Substitutions in a minibinder for the methyltransferase RsmD

The target was RsmD from the Bacteroidota/Chlorobiota group, the enzyme that methylates guanine 966 of 16S ribosomal RNA.

Target sequence: MRIIAGRFRRKTLRAPQGHLTRPTTDRTRESLFHLVESRMDLEGADVLDLFAGTGALGLEAISRGAAAVTFVELQGPVLAYARENARALGVEEACVFIRGDAVAYLRRYSGPPFDLILADPPYDLPELPQLPEMAFPHLKPHGLFVLEHDKRHKFEGHPHLDTSRRYGRTIVSVFRPQPVKR

The site on the target spanned strands, helices and loops. The strands supplied hydrophobic Val96, Phe97 and Ile98, together with charged Asp46 and Arg99. One helix contributed Glu92, Glu93 and Ala94, and another Ala104, Tyr105 and Arg108, followed by a loop running from Tyr109 to Phe114. The binder was a helical miniprotein of 91 residues.

Starting sequence: MKKFKSEKEGKKFLKKIARLNKKAEKDPKNAEKYFKKAKKLLKEYYGGDEDINGFIEAAERHPKLILRALSALTFEVGEKLKELFKKMRGR

Predicted starting complex, target first:
Amino acid sequence: MRIIAGRFRRKTLRAPQGHLTRPTTDRTRESLFHLVESRMDLEGADVLDLFAGTGALGLEAISRGAAAVTFVELQGPVLAYARENARALGVEEACVFIRGDAVAYLRRYSGPPFDLILADPPYDLPELPQLPEMAFPHLKPHGLFVLEHDKRHKFEGHPHLDTSRRYGRTIVSVFRPQPVKR
Amino acid sequence: MKKFKSEKEGKKFLKKIARLNKKAEKDPKNAEKYFKKAKKLLKEYYGGDEDINGFIEAAERHPKLILRALSALTFEVGEKLKELFKKMRGR
């Protein structure tokens, strides 16, 4: 797994071995950020990476110009990889690493809003359909919530859905905190 | 280093940290001042806590992260108190 574009293009990210949730592919990550960058400027952005894993999404955002990323990851050993990856890129000081449940974090968050919230949850997460509404209060007015999911979840007709794109078995859906004009 | 003697004491402490977080958000030019007050309170109960110290160190090393660090500290204290109160009831 590696950084696709920006300051750290081609740098390798470390990940734990064994039976982990499948990481986002390089193609899916590339396509996700094309959707983001066509809708907002990442330069100077404050980013939240929910369900961060080894930090691939949040670190890609930093490589493309984000100023800061908050990583939320339930499993301490997995979060340690995200911290080590950030350290290896020399960007640990732009990062906040939170060991915790991403749903609980969204429910309790009371700080400044983010420009971009990224979520790659387990596809069977019970709260997955409610994640957009939970994220909206924590976005700046022009911010984006970007959700990776599969066909088990459908957001067609959702008032806040900006776009949805399918990449193999993965679907990337982009939401705005305000209803989208059609 | 102090220990929380009751849920009421723990909830009052969390409210103090959360209030400092809110003040920093509303008055960002003085964010370092509110952060220093939060650090002093946290050292009373969490002076040896690696998670809490990690957030403090990040904010001290990189002042532009103070608001994010205060939000993380408020969340982390809440989670640690939740676990503590479960243990107090289960013992």
């Amino acid at each position: 797994m590696r950084i696709i574009a920006g300051r750290f293009r081609r740098k390798t990210l470390r990940a734990p071995q064994g039976h982990l949730t499948r990481p986002t592919t390089d193609r899916t990550r590339e396509s996700l950020f094309h959707l983001v960058e066509s809708r907002m400027d990442l330069e100077g952005a404050d980013v939240l990476d929910l369900f961060a894993g080894t930090g691939a999404l949040g670190l890609e955002a930093i490589s493309r110009g984000a100023a800061a990323v908050t990583f939320v990851e339930l499993q301490g050993p997995v979060l340690a990889y995200a911290r080590e990856n950030a350290r290896a890129l020399g960007v640990e000081e732009a990062c906040v690493f939170i060991r915790g449940d991403a749903v609980a974090y969204l429910r309790r968050y009371s700080g400044p809003p983010f420009d971009l919230i990224l979520a790659d949850p387990p596809y069977d997460l019970p709260e997955l359909p409610q994640l957009p509404e939970m994220a909206f209060p924590h976005l700046k007015p022009h911010g984006l919530f970007v959700l990776e999911h599969d066909k088990r979840h459908k957001f067609e007709g959702h008032p806040h859905l900006d776009t949805s794109r399918r990449y193999g078995r993965t679907i990337v859906s982009v939401f705005r905190p305000q209803p989208v004009k059609r | 280093m102090k220990k929380f003697k009751s849920e009421k004491e723990g909830k009052k402490f969390l409210k103090k940290i959360a209030r400092l977080n809110k003040k920093a958000e509303k008055d960002p030019k003085n964010a370092e001042k509110y952060f220093k007050k939060a650090k002093k309170l946290l050292k009373e109960y969490y002076g040896g806590d690696e998670d809490i110290n990690g957030f403090i160190e990040a904010a001290e090393r990189h002042p532009k992260l103070i608001l994010r660090a205060l939000s993380a500290l408020t969340f982390e204290v809440g989670e640690k108190l939740k676990e503590l109160f479960k243990k107090m009831r289960g013992r």

All structures and binding effects described here were computed, not measured. In each trial, substitutions chosen by a script were made in the best design so far, called the reference, and the variant was compared with it.

Trial 1 introduced p.Arg68Tyr in helix 4 of the binder. In this variant, the predicted association with the target was stronger than in the starting design. The start had no reliably modelled binding position, so the contacts of Arg68 were unknown. Tyr68 donated a hydrogen bond to target Asp46 and lay against that residue, Pro112 and Phe114. Tyrosine plausibly suited this mixed surface, offering a ring to the nonpolar residues and a hydroxyl to the carboxylate. The variant became the reference.

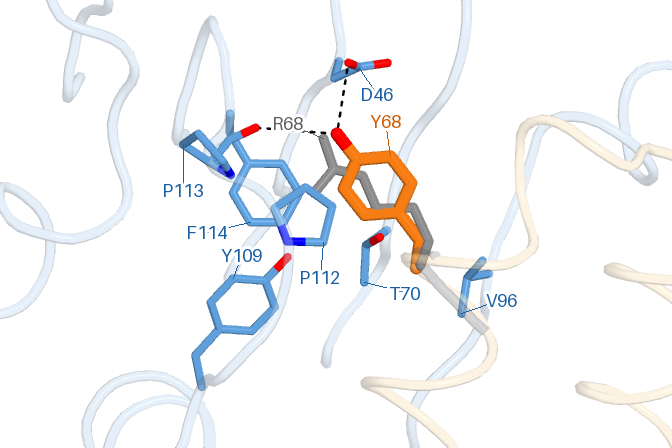
The p.Arg68Tyr substitution near target Asp46, Pro112 and Phe114, with the old side chain gray, the new one orange and target residues blue. Dashes in these pictures mark polar contacts in a single prediction; the discussion ignores those that don't recur across predictions.

Trial 2 made p.Glu76Val, also in helix 4. Following this substitution, the target was expected to be bound better than by the reference. Glu76 had only grazed target Arg99, and Val76 made similarly faint contact with Ile98, while binder Phe75 gained packing against target Gly100. A small nonpolar residue may have let the helix settle more comfortably, although such light contacts explained little. Val76 was carried forward.

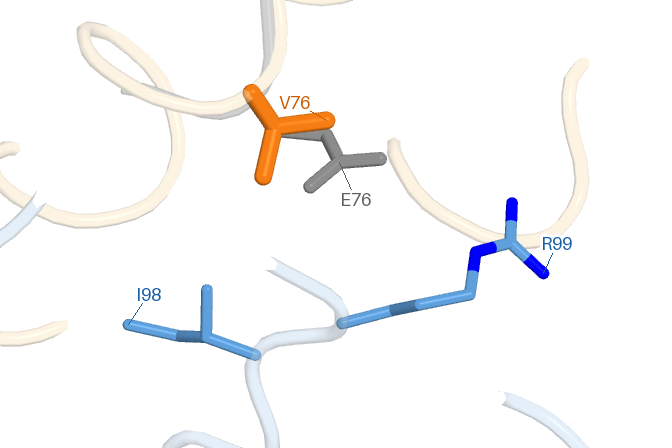
The p.Glu76Val substitution beside target Ile98 and Arg99.

Trial 3 tested the reversion p.Tyr68Arg. Carrying it, the binder was predicted to be greatly impaired relative to the reference. Tyr68 had hydrogen-bonded to target Asp46 and the backbone of Pro113. Arg68 formed a salt bridge with Asp46, hydrogen-bonded to Tyr109 and the backbone of Pro112 and Pro113, and still rested on Pro112 and Phe114. These contacts did not reveal the cause of the loss, but immobilizing a flexible, charged side chain and stripping it of water may have cost more than they repaid. Tyr68 was retained.

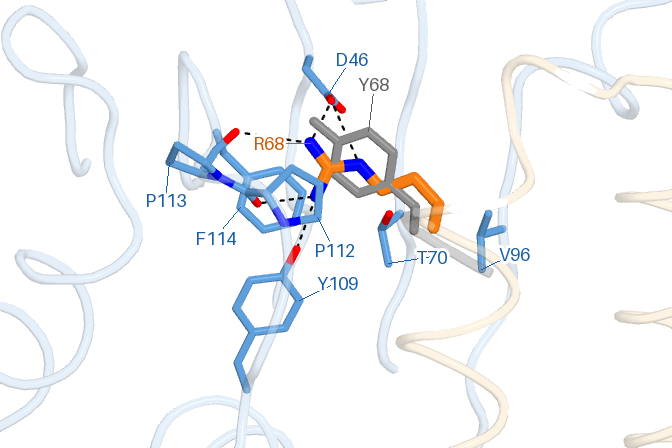
The p.Tyr68Arg substitution among target Asp46, Tyr109, Pro112, Pro113 and Phe114.

Trial 4 combined p.His62Asn, in a binder loop, with p.Phe75Arg in helix 4. Next to the reference, this variant was modelled as binding far worse. His62 had leaned on target Glu93, and Phe75 had covered a patch formed by Ile98, Gly100, Ala104, Tyr105 and Arg108. The variant could no longer be placed on the target with confidence. A positive charge on a largely nonpolar patch beside Arg108 was a likely cause, but the trial did not separate the substitutions. The pair was discarded.

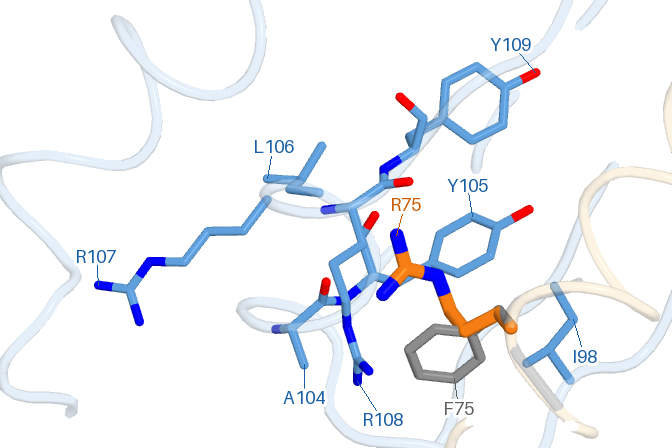
The p.Phe75Arg substitution, laid onto the reference pose, with target Ile98, Ala104, Tyr105 and Arg108.

Trial 5 placed p.Glu79Tyr in helix 4. For this variant, the computed strength of binding shrank sharply. Glu79 had formed a salt bridge with target Arg108, whereas Tyr79 found no lasting partner. The charge pair therefore appeared valuable, and a neutral aromatic ring seemed unable to replace it. The reference kept Glu79.

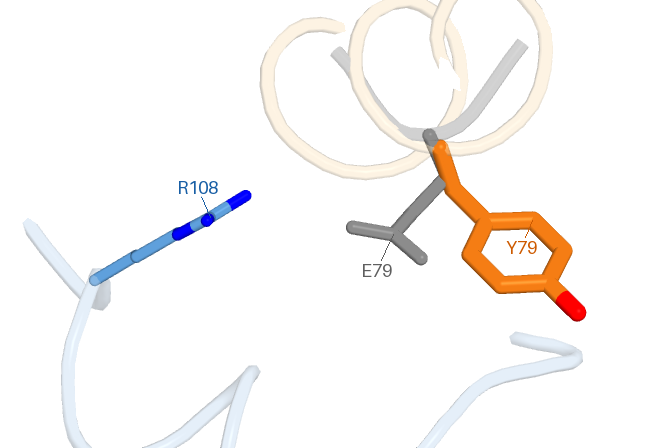
The p.Glu79Tyr substitution and target Arg108.

Trial 6 examined p.Phe75Ile. Given this substitution, the model expected diminished binding. Ile75 still met target Tyr105 and Arg108 and also touched Tyr109, but it gave up the contacts of phenylalanine with Ile98, Gly100 and Ala104. Hydrophobicity alone seemed insufficient, probably because the shorter, branched side chain could not span the patch as the flat ring had. Phe75 stayed.

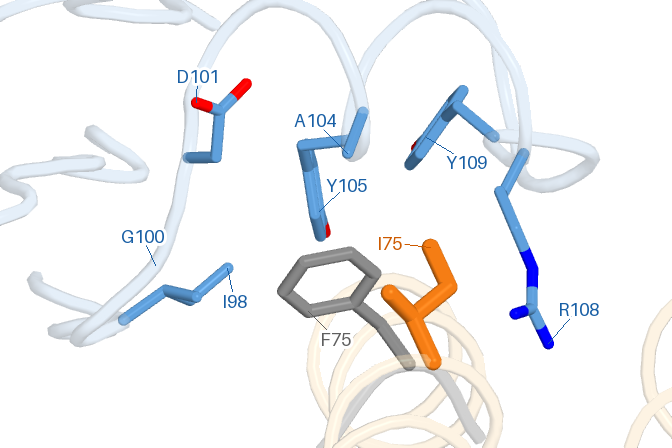
The p.Phe75Ile substitution with target Ile98, Gly100, Ala104, Tyr105, Arg108 and Tyr109.

Trial 7 introduced p.Phe55Leu in helix 3. In this variant, the predicted association was far stronger than in the reference. Phe55 had pressed against target Val96, Phe97 and Ile98, while Leu55 merely brushed Val96 and Phe97. Binder Phe75 also lost its contact with target Gly100. Reduced contact did not itself account for the gain; one possibility was that the bulky ring had crowded the strand and hindered the fit elsewhere. The variant became the reference.

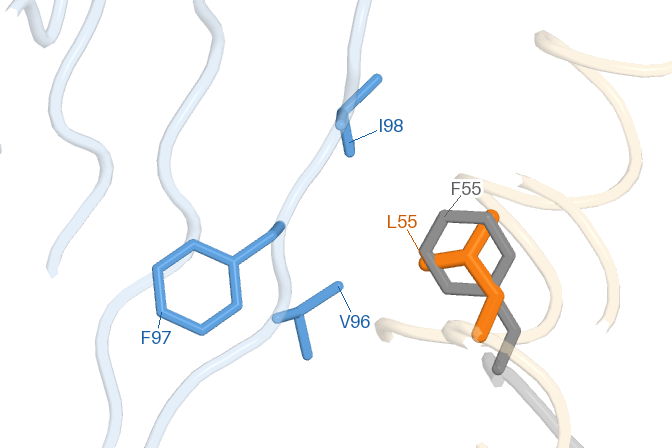
The p.Phe55Leu substitution opposite target Val96, Phe97 and Ile98.

Trial 8 paired p.Lys64Glu with p.Leu67Val in helix 4. Following these substitutions, the target was expected to be bound much less well than by the reference. Lys64 had been in marginal contact with target Asp46 and Ala67, and Glu64 made no persistent contact. At binder position 67, valine rested on target Pro112 as leucine had. A negative charge near Asp46, thinner packing on the proline, or both could have been responsible. Neither substitution was kept.

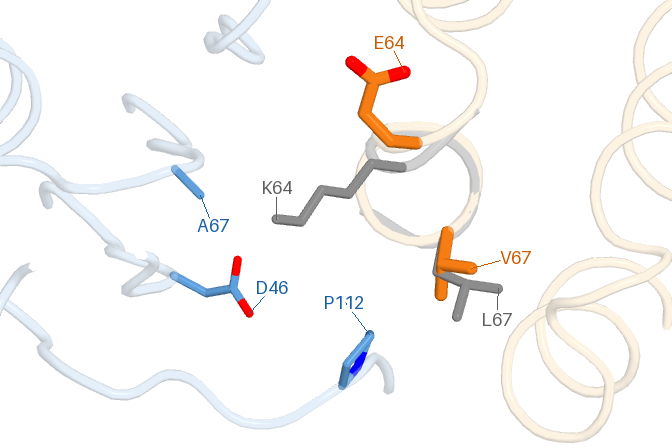
The p.Lys64Glu and p.Leu67Val substitutions with target Asp46, Ala67 and Pro112.

Trial 9 repeated p.Tyr68Arg, now in the presence of Leu55. Carrying arginine, the binder was impaired in predicted binding relative to the reference. Like tyrosine, Arg68 lay against target Asp46, Pro112 and Phe114. It replaced the hydrogen bond to Asp46 with a salt bridge and added hydrogen bonds to Tyr109 and the Pro112 backbone. In both backgrounds, then, extra polar contacts apparently failed to make up for the ring, and Tyr68 remained.

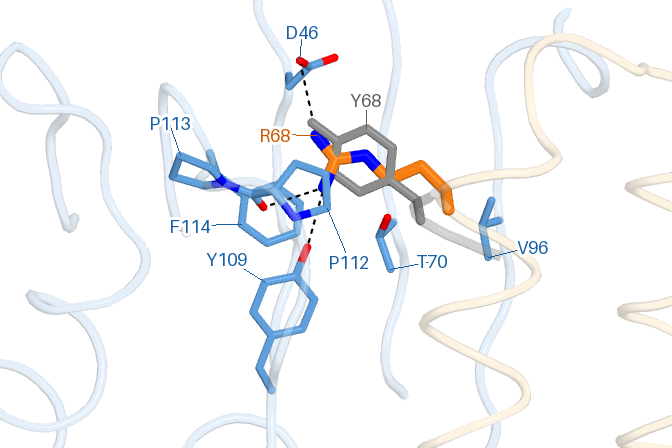
The p.Tyr68Arg substitution beside target Asp46, Tyr109, Pro112 and Phe114.

Trial 10 made p.Arg61Leu in helix 3. Next to the reference, the variant was predicted to bind about equally well. Arg61 had scarcely reached target Glu93, and Leu61 held no stable contact, so there was probably little to lose or gain. The reference was unchanged.

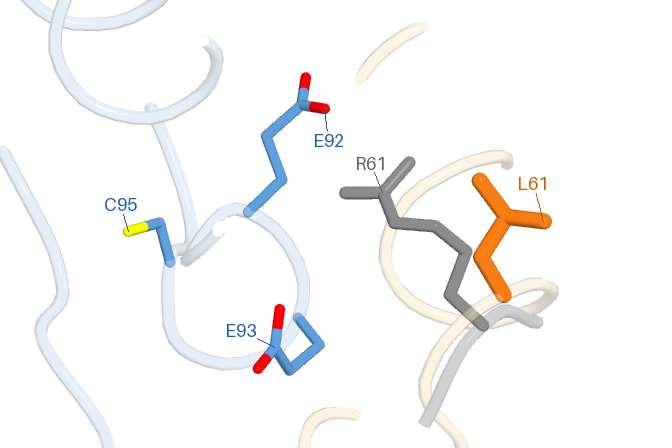
The p.Arg61Leu substitution near target Glu92, Glu93 and Cys95.

Trial 11 combined p.Ser71Gln and p.Phe75Met in helix 4. For this variant, the computed strength of binding fell steeply. Ser71 had only skimmed the target, whereas Gln71 lay along Tyr109, Ser110 and Gly111 and hydrogen-bonded to Ser110 and the Arg108 backbone. Met75 kept contact with target Tyr105 and Arg108 but lost Ile98 and Ala104. Elsewhere, binder Arg61 gained a salt bridge with target Glu92, and binder Glu25 came away from Gly111. Loss of the ring or added bulk at position 71 may have outweighed the new bonds. Both substitutions were dropped.

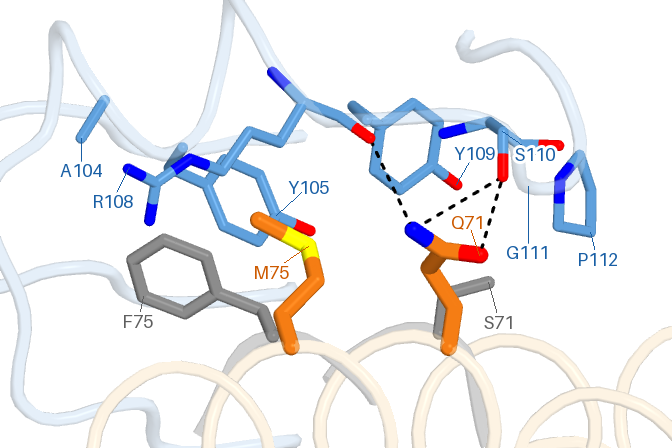
The p.Ser71Gln and p.Phe75Met substitutions with target Ala104, Tyr105 and Arg108 through Pro112.

Trial 12 tested p.Lys82Phe in helix 4. Given this substitution, the model expected essentially unaltered binding. Lys82 had sat near the like charge of target Arg108, and Phe82 did not engage the target consistently. Any repulsion was perhaps weak, as it often is between flexible side chains in water. Lys82 was left in place.

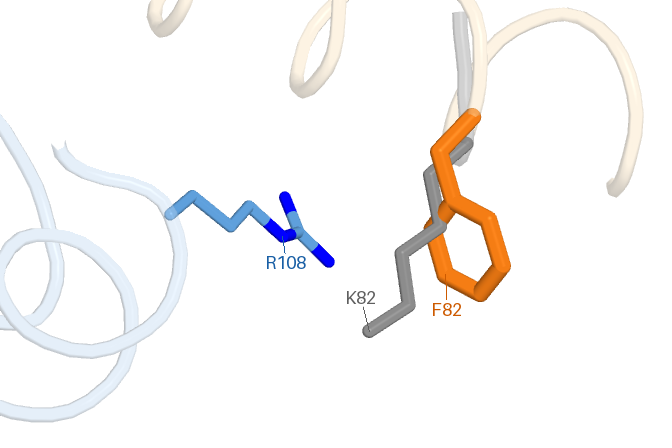
The p.Lys82Phe substitution and target Arg108.

Trial 13 joined p.Glu25Gln in helix 1 with the loop substitution p.His62Asn. In this variant, the predicted association was stronger than in the reference. Gln25 rested on target Gly111 just as glutamate had. Asn62 formed a hydrogen bond to the backbone of target Glu93, a residue that histidine had hardly touched in this reference. Binder Ser71 also gained hydrogen bonds to target Ser110 and the Gly111 backbone. Either the removal of charge or the new bonds could have helped, and both substitutions were carried forward. Because Asn62 was tolerated here, p.Phe75Arg became the likelier cause of the loss in trial 4.

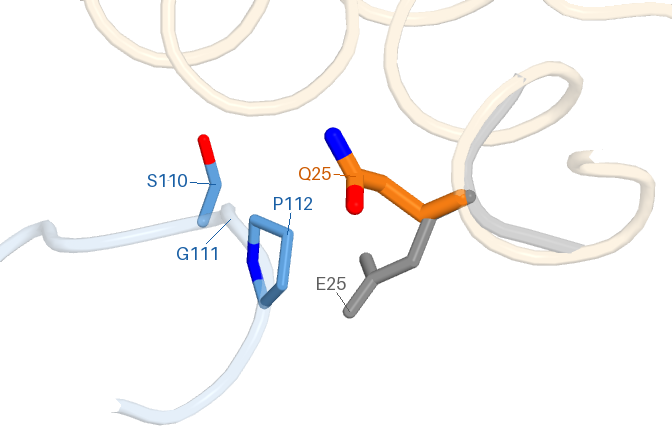
The p.Glu25Gln substitution beside target Ser110, Gly111 and Pro112.

Trial 14 paired p.Asp51Gln in helix 3 with p.Phe75Asp. Following these substitutions, the target was expected to be bound worse than by the reference. Asp51 had lain against target Arg99 in a salt bridge, which Gln51 exchanged for a hydrogen bond to that residue's backbone. Asp75 touched target Tyr105 and formed a salt bridge with Arg108, but no longer reached Ile98 or Ala104. Binder Glu79 gained packing against Arg108. The new interactions apparently did not repay the losses, though the cost could not be assigned to either position. The reference stood.

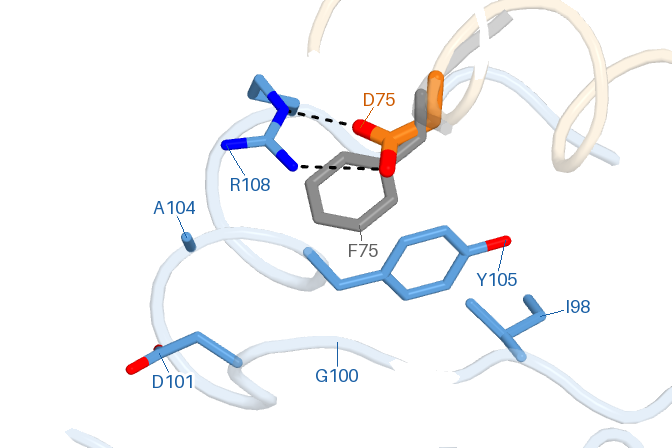
The p.Phe75Asp substitution with target Ile98, Ala104, Tyr105 and Arg108.

Trial 15 examined p.Phe75Leu alone. Carrying it, the binder was predicted to be impaired relative to the reference. Leu75 preserved the contacts with target Tyr105 and Arg108 but not those with Ile98 and Ala104, and binder Ser71 lost a hydrogen bond to the backbone of target Ser110. As with isoleucine, the result suggested that the reach of the aromatic ring mattered. Phe75 was retained.

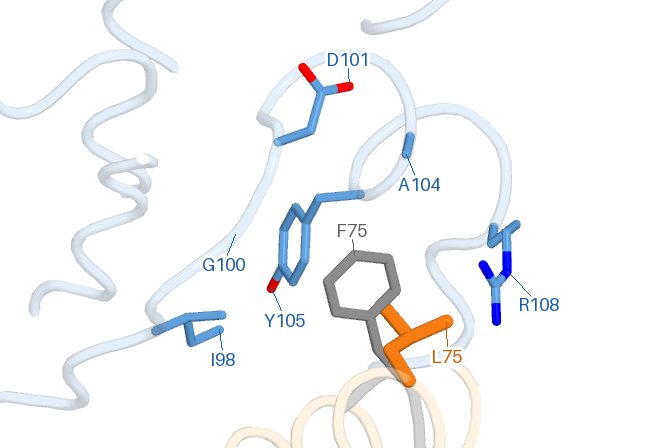
The p.Phe75Leu substitution facing target Ile98, Ala104, Tyr105 and Arg108.

Trial 16 made p.Asn62Thr in the loop. Next to the reference, the variant was modelled as binding about equally well. Thr62 preserved the hydrogen bond to the backbone of target Glu93, suggesting that either small polar residue could serve. Binder Arg61 gained packing against target Glu92 and Glu93 and a hydrogen bond to the Glu92 backbone, while binder Ser71 lost its hydrogen bonds to Ser110 and Gly111. These shifts may have cancelled or mattered little. Asn62 was kept.

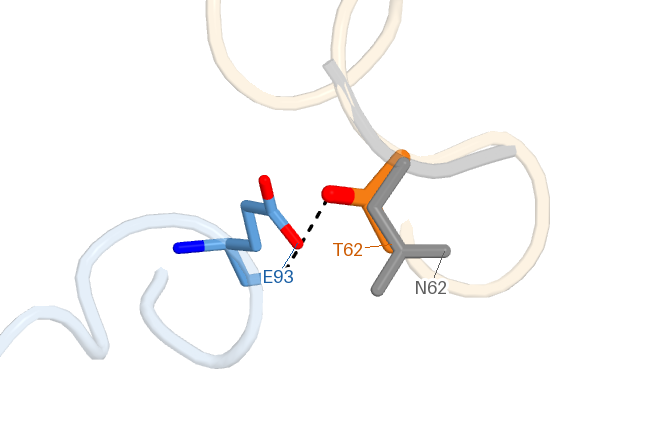
The p.Asn62Thr substitution and target Glu93.

The best design overall was that of trial 13, carrying p.Glu25Gln, p.Phe55Leu, p.His62Asn, p.Arg68Tyr and p.Glu76Val. It was predicted to bind far better than the start, with a confidently modelled interface.

Final sequence: MKKFKSEKEGKKFLKKIARLNKKAQKDPKNAEKYFKKAKKLLKEYYGGDEDINGLIEAAERNPKLILYALSALTFVVGEKLKELFKKMRGR

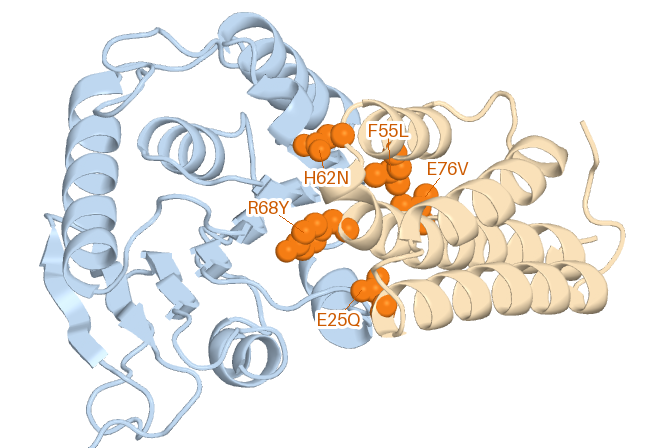
The final complex, with the target pale blue, the binder pale orange and side chains that differ from the start shown as orange spheres.

The predictions favored an interface carried by binder helix 4: tyrosine at 68 against target Asp46, Pro112 and Phe114, phenylalanine at 75 spanning Ile98, Ala104, Tyr105 and Arg108, and glutamate at 79 paired with Arg108. Beside the target's hydrophobic strand, they preferred modest aliphatic residues, leucine at 55 and valine at 76. Glutamine at 25 and a small hydrogen-bonding residue at 62 were favored in combination. Binder Asp51, Lys64, Leu67 and Ser71 seemed worth preserving, although each was changed only alongside another residue, whereas positions 61 and 82 tolerated the replacements tried. The changes to avoid were arginine at 68, loss of the ring at 75, loss of the charge pair at 79, and a bulky phenylalanine at 55, even when they brought additional contacts.